The target is a response regulator receiver domain-containing protein from Sphingobacteriaceae.

Target sequence: MIKKILICDDDEGILDITGLLLESYGYQVTLEPDSSLLIPRIRSEKPDLLIIDIWMPILMGDEIVRILKKDEETAGIPVIMFSASRESKRIASEVGADDYIAKPFNIEDLTNKIRALE

Starting binder, a nanobody numbered sequentially along its chain: EVQLVESGGGLVQPGGSLRLSCAASGFTFSRSNMSWVRQAPGKGLEWIGRISILGYPLYNPSLESLVTISRDNSKNTLYLQMNSLRAEDTATYYCARIGKSYKGPYDYEGYDVWGQGTTVTVSS

In silico complex, binder last:
């Protein structure tokens, strides 16, 4: 069910590694390091899943998720939020994200969470 | 010149309330994400909360029930409302601008402009 994954994080190292690992599990992955470009990209690509970092410098992940969940065209896209901060789980719940994962994570934990949203 | 100037600190009794202001100049305030951070005497920095360019606040969970952050873009001013103050809230309170290298609220090097701080003393 989930095939197309869009990942947004301003840390290009995390993006590159996570993208390669998810591709090795058969997912089609788009990487977006610039949060200001994320909403237009979501609307054009229509991903099956968004993975998004909370703490980014321009548009923050919590704000983006609030916007997406209020728009009927995007509210149905499952969202996993990730961050190193202890606030991540509570913030994810408050903005309506479907799940959260703490950094650092192993790929098996991430793929289990993706499968749970299928 | 880029500048942040806090004001409104002072002596307050336990249980009291106080509103701090932060006047911003030299940059486009309405396009900047802003934080409040405090430092108790002899302690490290403690993030209080942040308010985004869209006006959405997020707070340190340990302080969320005691504080409200707001902004007035027409006055280039950031505010911190504090209620039910306790002796442990005695600290210097800083406003800070979130910069391009920001990695999260506890990455204090990610704040690229700081005010000089305003001191709040909670004492009977």
């Amino acid at each position: 069910m989930i095939k197309k994954i869009l990942i947004c994080d301003d840390d290009e190292g995390i993006l590159d590694i996570t993208g390669l690992l998810l591709e090795s599990y058969g997912y089609q992955v788009t990487l977006e390091p610039d949060s200001s470009l994320l909403i237009p990209r979501i609307r054009s690509e229509k991903p099956d899943l968004l993975i998004i970092d909370i703490w980014m410098p321009i548009l923050m992940g919590d704000e983006i998720v609030r916007i997406l969940k209020k728009d009927e065209e995007t509210a149905g896209i499952p969202v996993i939020m990730f961050s190193a901060s202890r606030e991540s789980k509570r913030i994810a719940s408050e903005v309506g994200a479907d799940d959260y994962i703490a950094k650092p994570f192993n790929i098996e934990d991430l793929t289990n969470k993706i499968r749970a949203l299928e | 010149e880029v500048q942040l100037v806090e004001s409104g600190g002072g002596l307050v009794q336990p249980g009291g309330s106080l509103r701090l202001s932060c006047a911003a100049s030299g940059f486009t305030f309405s396009r900047s994400n802003m934080s409040w951070v405090r430092q108790a005497p002899g302690k490290g920095l403690e993030w209080i909360g942040r308010i985004s360019i869209l006006g959405y606040p997020l707070y340190n969970p340990s302080l969320e029930s005691l504080v409200t952050i707001s902004r007035d873009n027409s006055k280039n001013t950031l505010y911190l409302q504090m209620n039910s103050l306790r002796a442990e809230d005695t600290a210097t309170y800083y406003c800070a601008r979130i910069g391009k290298s920001y990695k999260g609220p506890y990455d204090y090097e990610g704040y690229d402009v700081w005010g000089q701080g305003t001191t709040v003393t909670v004492s009977s």

Every structure and every change in binding described here comes from computation, and none has been measured.

## Candidate 1: L54V+Y106F

With L54V+Y106F, predicted binding is reduced relative to the starting design. Binder Leu54 in CDR2 originally rests against target Glu63, while binder Tyr106 in CDR3 hydrogen-bonds to target Arg86 and Glu87. The edits shorten one side chain and strip the hydroxyl from the other. Either loss could matter, but the candidate has no reliable modelled pose in which to check.

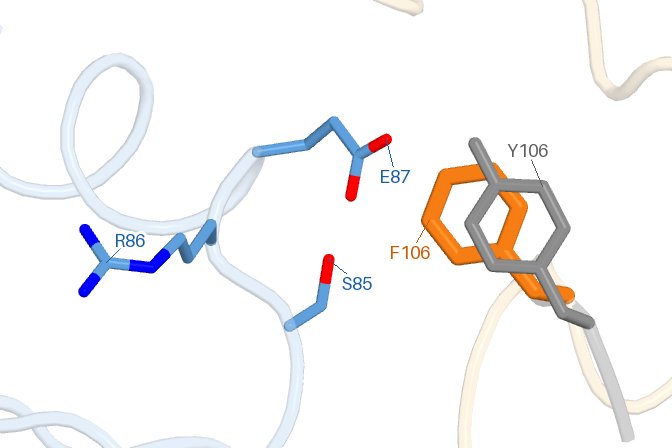
Y106F beside target Ser85, Arg86 and Glu87, with the old side chain gray, the new one orange and target residues blue. These views use one predicted model apiece and draw its polar contacts as dashes; only those that persist from model to model count as bonds in the text.

## Candidate 2: I53L+G104S+D107S

I53L+G104S+D107S leaves predicted binding essentially unchanged, and the edits are not kept. Binder residue 53 only grazes the target in either form, residue 104 stays at the fringe of target Trp55, and residue 107 has no lasting partner. Little contact is gained or lost, which fits the outcome.

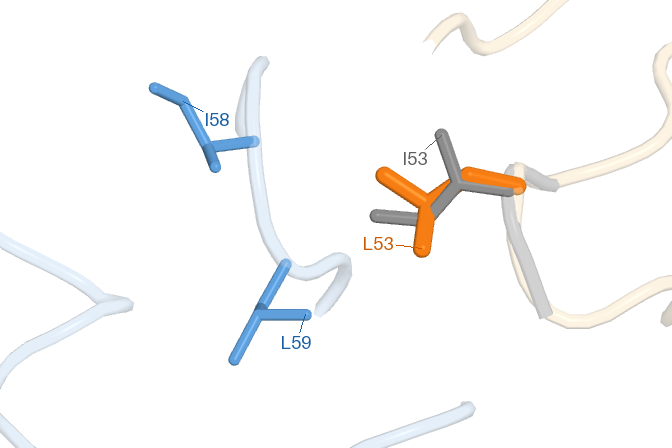
I53L with target Ile58 and Leu59.

## Candidate 3: I98A+S101Y

The pair I98A+S101Y is predicted to destabilize the complex. Binder Ile98 lies against target Met60, whereas binder Ser101 makes no steady contact. Alanine probably gives up nonpolar packing on the methionine, although the new pose is uncertain and the bulky tyrosine may share the blame.

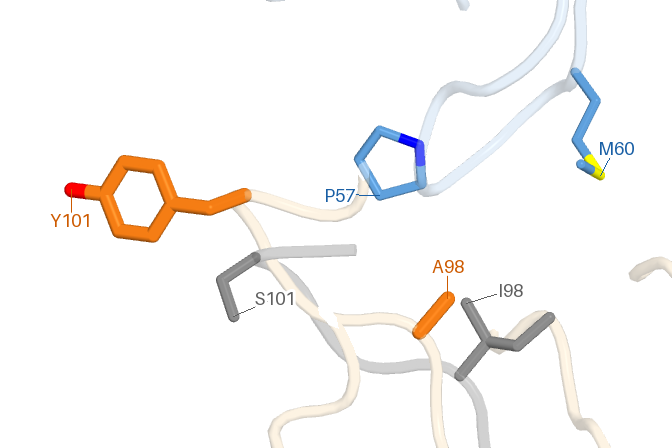
I98A+S101Y near target Pro57 and Met60.

## Candidate 4: G99P

G99P is inferior by the score. Binder Gly99 only brushes target Pro57, so its contacts do not explain why the candidate cannot be placed with confidence. Proline restricts the backbone and removes an amide hydrogen, which may disturb the shape of CDR3.

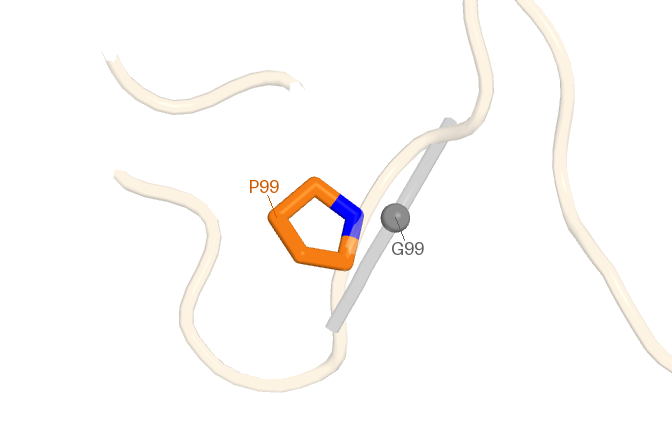
G99P, with no target residue near enough to be drawn.

## Candidate 5: S52K+Y102V

S52K+Y102V reduces predicted binding. In the running best, binder Ser52 hydrogen-bonds to target Glu63, and binder Tyr102 covers target Trp55, Pro57 and Met60. No dependable pose emerges after the edits. Lysine could in principle pair with the glutamate but may be too long for the site, and valine offers much less surface than an aromatic ring.

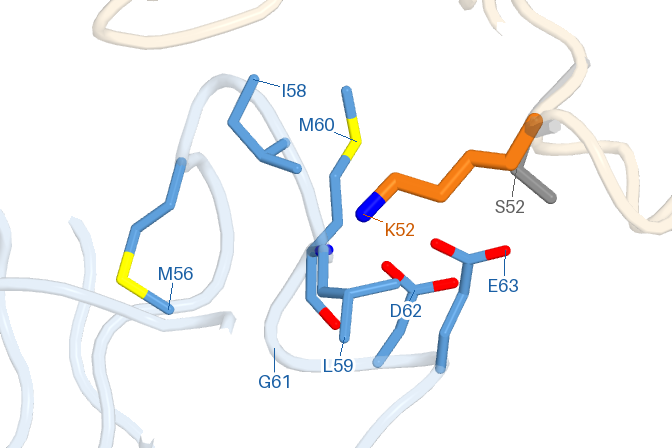
S52K laid onto the earlier design's pose, among target residues including Met60, Asp62 and Glu63.

## Candidate 6: Y106W

After Y106W, predicted binding is about the same. The binder's tryptophan lies against target Ser85 and Glu87 but lacks the tyrosine's hydrogen bonds to Arg86 and Glu87. Among other shifts, binder Trp47 gains contact with target Ile91, and binder Tyr59 loses a backbone hydrogen bond to target Arg90. Gains and losses appear to cancel, and the starting design remains the running best.

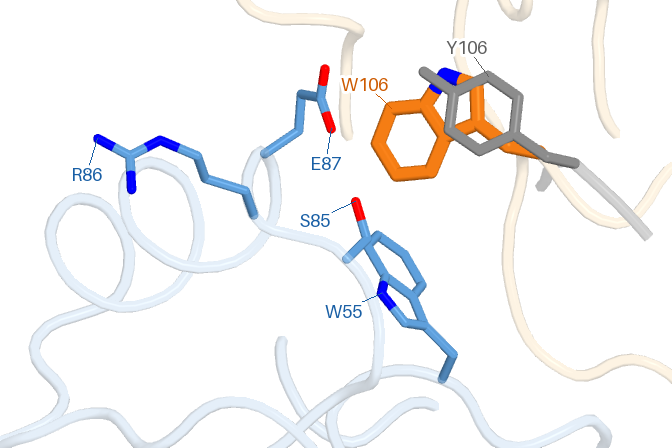
Y106W with target Trp55, Ser85, Arg86 and Glu87.

## Candidate 7: Y56V+L58Y

The candidate carrying Y56V+L58Y scores as inferior to the running best. Before the edits, binder Tyr56 leans on target Glu63 and Arg66, and binder Leu58 sits among target Trp55, Asp62 and Ile91. The new arrangement is unresolved, but the pair may remove useful surface at one position while crowding the other.

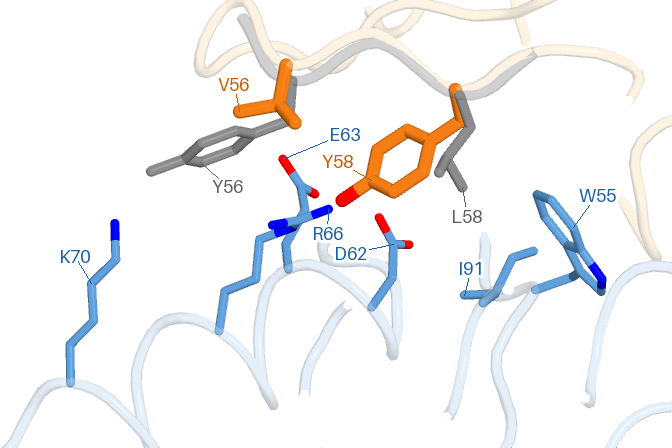
Y56V+L58Y overlaid on the earlier design's pose, with target Trp55, Asp62, Glu63, Arg66, Lys70 and Ile91.

## Candidate 8: S52V+L54D

For S52V+L54D, the prediction is a less stable complex. Binder Ser52 and Leu54 both touch target Glu63. Valine has no hydroxyl to offer that carboxylate, and aspartate would put a like charge beside it. Both explanations are inferences, since the candidate yields no trustworthy pose.

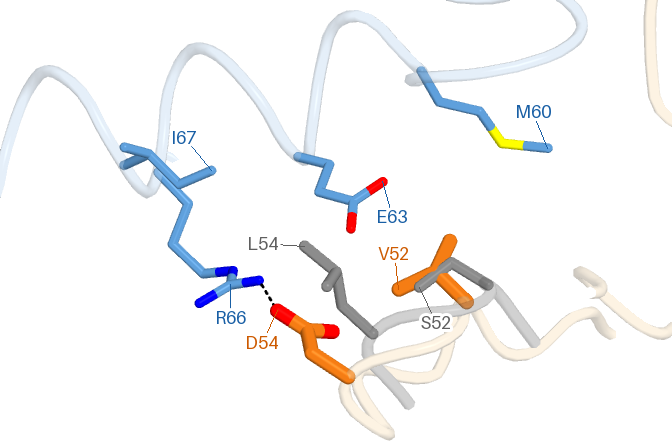
S52V+L54D near target Met60, Glu63, Arg66 and Ile67.

## Candidate 9: R31N+I98E+S101G

With R31N+I98E+S101G, predicted binding is reduced, and the binder's placement becomes uncertain. Of the three original binder residues, only Ile98 has a steady partner, target Met60. A carboxylate would be costly to bury against that nonpolar side chain, making I98E a plausible but unisolated cause.

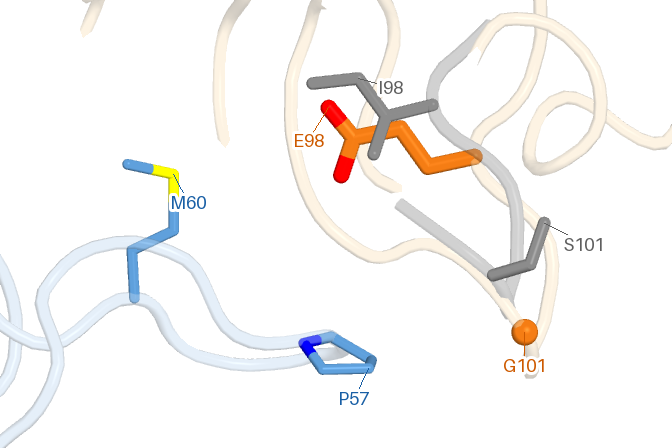
I98E+S101G beside target Pro57 and Met60.

## Candidate 10: S52R+L54K+G104F

S52R+L54K+G104F is predicted to destabilize the complex. Two long cations replace binder residues that contact target Glu63, and a ring replaces the glycine at the edge of target Trp55. No convincing pose results. Any attraction to the glutamate may be outweighed by added bulk in either loop.

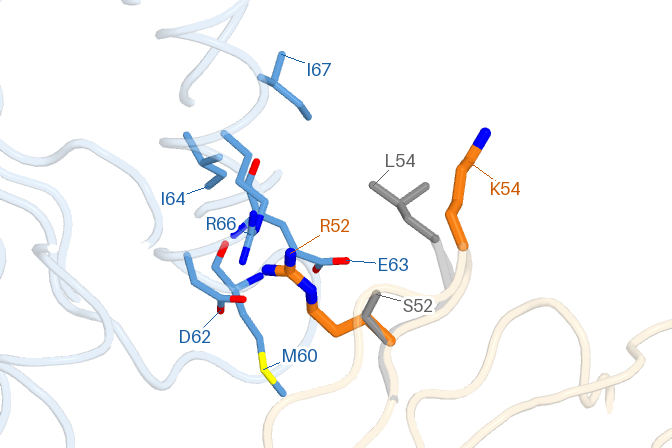
S52R+L54K superimposed on the earlier design's pose, with target residues including Asp62, Glu63, Arg66 and Ile67.

## Candidate 11: G104K

The single edit G104K reduces predicted binding. Binder Gly104 has only a glancing contact with target Trp55 to lose, yet the lysine variant has no well-defined pose. Serine is tolerated here in candidate 2, so lysine's length or charge seems a likelier problem than the loss of glycine itself.

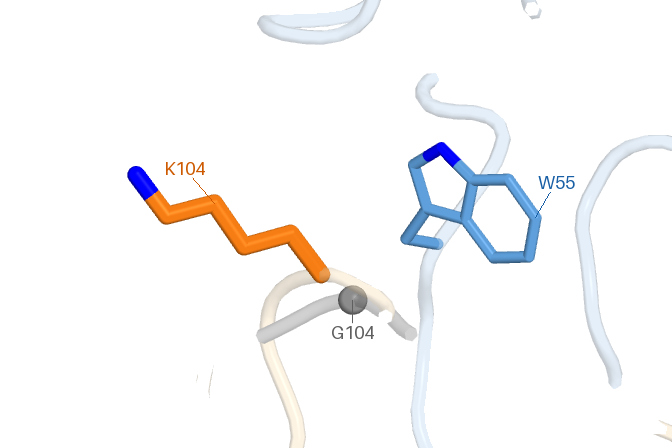
G104K next to target Trp55.

## Candidate 12: G104I

G104I is inferior by the score, so the starting design is still the running best. A nonpolar side chain might be expected to extend the binder's faint contact with target Trp55, but the complex cannot be modelled reliably. Isoleucine may be too bulky, or its branched side chain may restrict the loop.

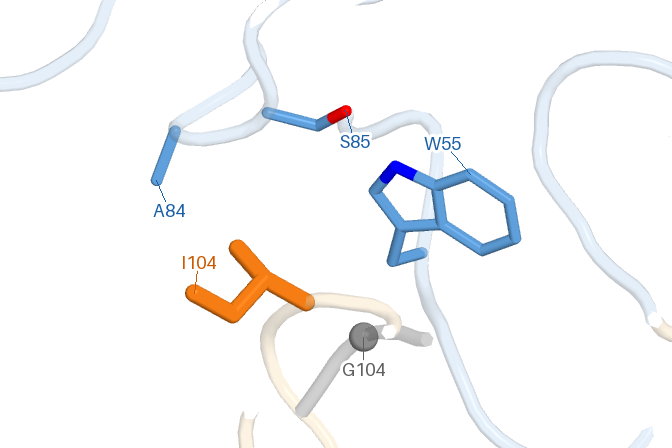
G104I with target Trp55, Ala84 and Ser85.

## Candidate 13: S52G+I98M+K100H

S52G+I98M+K100H improves predicted binding and becomes the running best. Binder Met98 retains the contact with target Met60 and also reaches Trp55. Binder Gly52 gives up the serine's hydrogen bond to target Glu63, while His100, like the lysine before it, just skims target Pro57.

Elsewhere, binder Ile53 settles against target Ile58 and Leu59, and binder Arg50 against target Trp55. In exchange, binder Tyr102 loses its packing on target Pro57 and Met60, and binder Lys103 its salt bridge to target Asp10. A flexible methionine and a smaller residue 52 may let the nonpolar surfaces fit more closely, though no single edit can be credited.

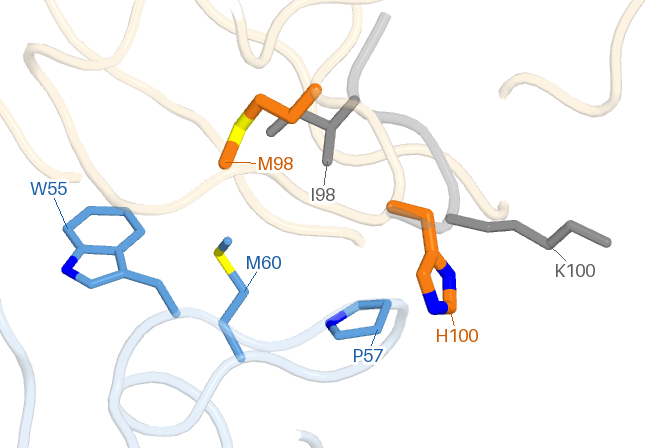
I98M+K100H with target Trp55, Pro57 and Met60.

## Candidate 14: L54V+Y102W+Y106F

Adding L54V+Y102W+Y106F reduces predicted binding. Binder Val54 still touches target Glu63 and Ile67 but, unlike leucine, falls short of Leu59. Binder Phe106 loses both the hydrogen bond and the packing with target Glu87. The contacts of binder Arg50 with target Trp55 and binder Ile53 with target Ile58 also disappear. Binder Trp102 reaches target Met60 as well as Trp55, apparently too little to compensate.

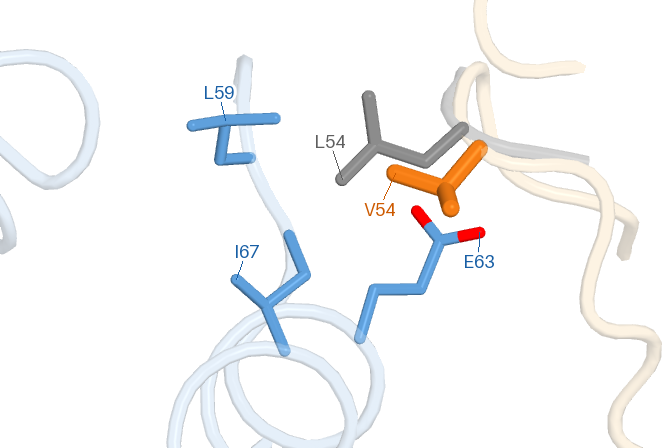
L54V among target Leu59, Glu63 and Ile67.

## Candidate 15: G55S+Y59A

G55S+Y59A is inferior by the score and is set aside. Binder residue 55 keeps its backbone hydrogen bond to target Glu63, and residue 59 remains in marginal contact with target Arg90. The only contact lost is between binder Leu58 and target Asp62, so the contacts explain little of the result.

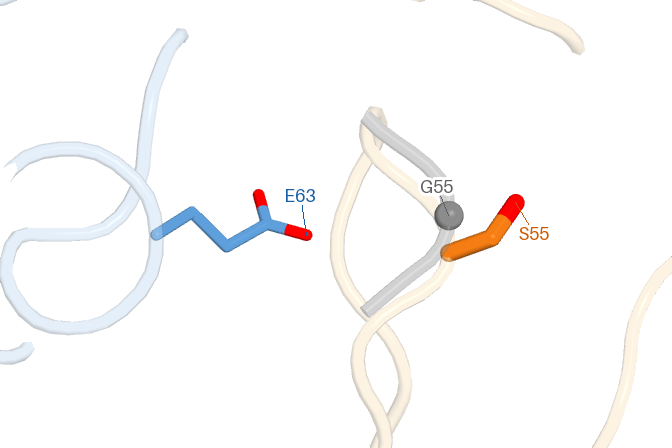
G55S beside target Glu63.

## Candidate 16: G104D

G104D is predicted to stabilize the complex and is carried forward. The binder's aspartate lightly touches target Ser85 as well as Trp55. Nearby, binder Tyr102 gains a hydrogen bond to the backbone of target Met56 and recovers its contact with Met60. Taken with the tolerated serine and the unfavorable lysine, isoleucine and phenylalanine candidates, this suggests that a short polar side chain fits here, with aspartate perhaps helping to position CDR3.

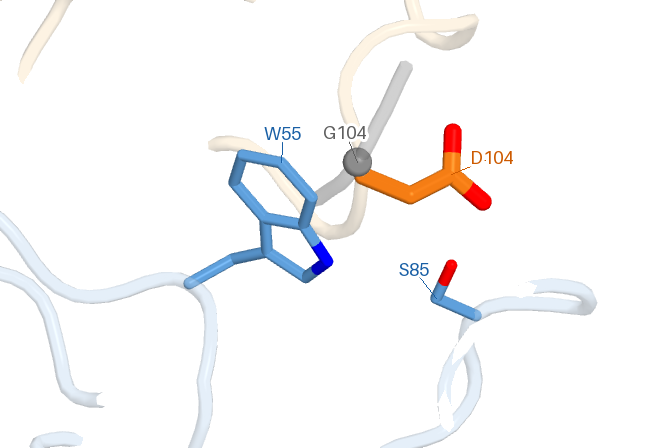
G104D near target Trp55 and Ser85.

## Candidate 17: R50Y+Y56F

R50Y+Y56F is superior by the score, and both edits are kept. Binder Arg50 forms a salt bridge with target Asp62. Its tyrosine replacement instead hydrogen-bonds to target Trp55 and Asp62 while lying against both and against Met60. A ring with a polar tip plausibly suits this mixed surface, although its effect is not isolated.

Binder Phe56 loses a hydrogen bond to target Lys70 but retains the contacts with Glu63 and Arg66, and binder Arg31 now meets target Ile58. Binder Leu58 and Pro61 lose their packing on target Trp55 and Glu87, respectively, and binder Tyr102 loses its bond to target Met56.

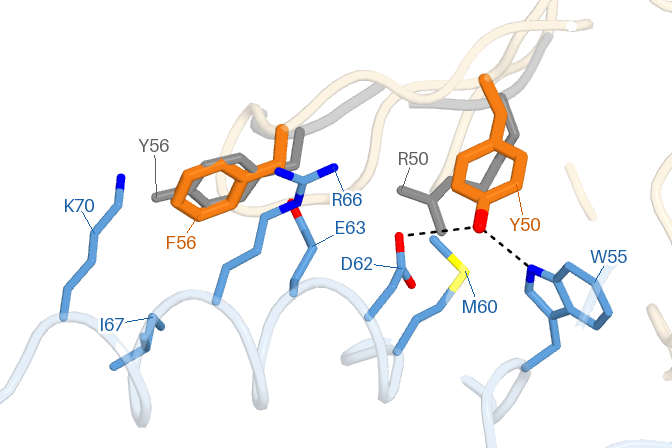
R50Y+Y56F with target residues including Trp55, Met60, Asp62, Glu63, Arg66 and Lys70.

## The resulting design

The best design overall combines R50Y+S52G+Y56F+I98M+K100H+G104D. Its predicted binding is greatly improved over the start, and its interface is modelled with confidence.

Final sequence: EVQLVESGGGLVQPGGSLRLSCAASGFTFSRSNMSWVRQAPGKGLEWIGYIGILGFPLYNPSLESLVTISRDNSKNTLYLQMNSLRAEDTATYYCARMGHSYKDPYDYEGYDVWGQGTTVTVSS

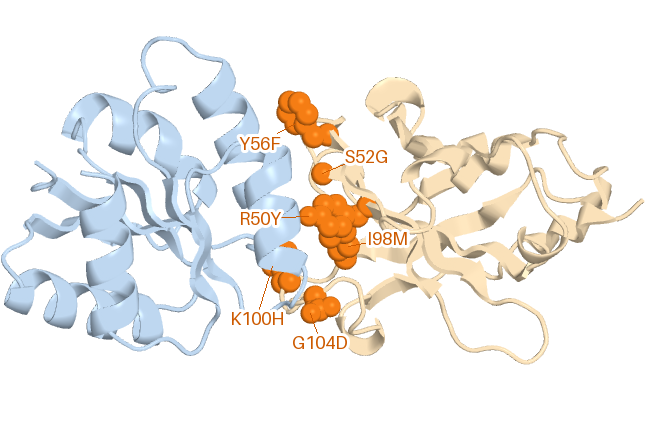
The whole final complex, with the target pale blue, the binder pale orange and side chains that differ from the start as orange spheres.

The predictions favor a binder that covers the target's nonpolar stretch of Trp55, Pro57, Ile58, Leu59 and Met60. Binder Tyr50, Tyr102 and Pro105 supply rings against Trp55, His100 meets Pro57, and aliphatic Ile53 and Leu54 cover Ile58 and Leu59 between them. Against target Met60, the preferred design places a long, uncharged side chain at binder position 98.

Hydrogen bonds border this patch in the model. Binder Asn33 engages the backbone of target Ile58, and binder residues 53 to 56 make backbone hydrogen bonds with target Glu63. Tyrosines at binder positions 50 and 106 bond to target Asp62 and Glu87, respectively, although tryptophan is tolerated at 106. The short binder Asp104 bonds to target Ser85 in the final complex.

Single edits argue against proline at binder position 99 and against lysine or isoleucine at 104. Combined edits argue, less directly, against enlarging residue 52, shortening or charging Leu54, putting alanine or glutamate at 98, and using phenylalanine at 106. Around the target's acidic Asp62 and Glu63, the predictions favor close fit and neutral hydrogen-bonding groups over added positive charge.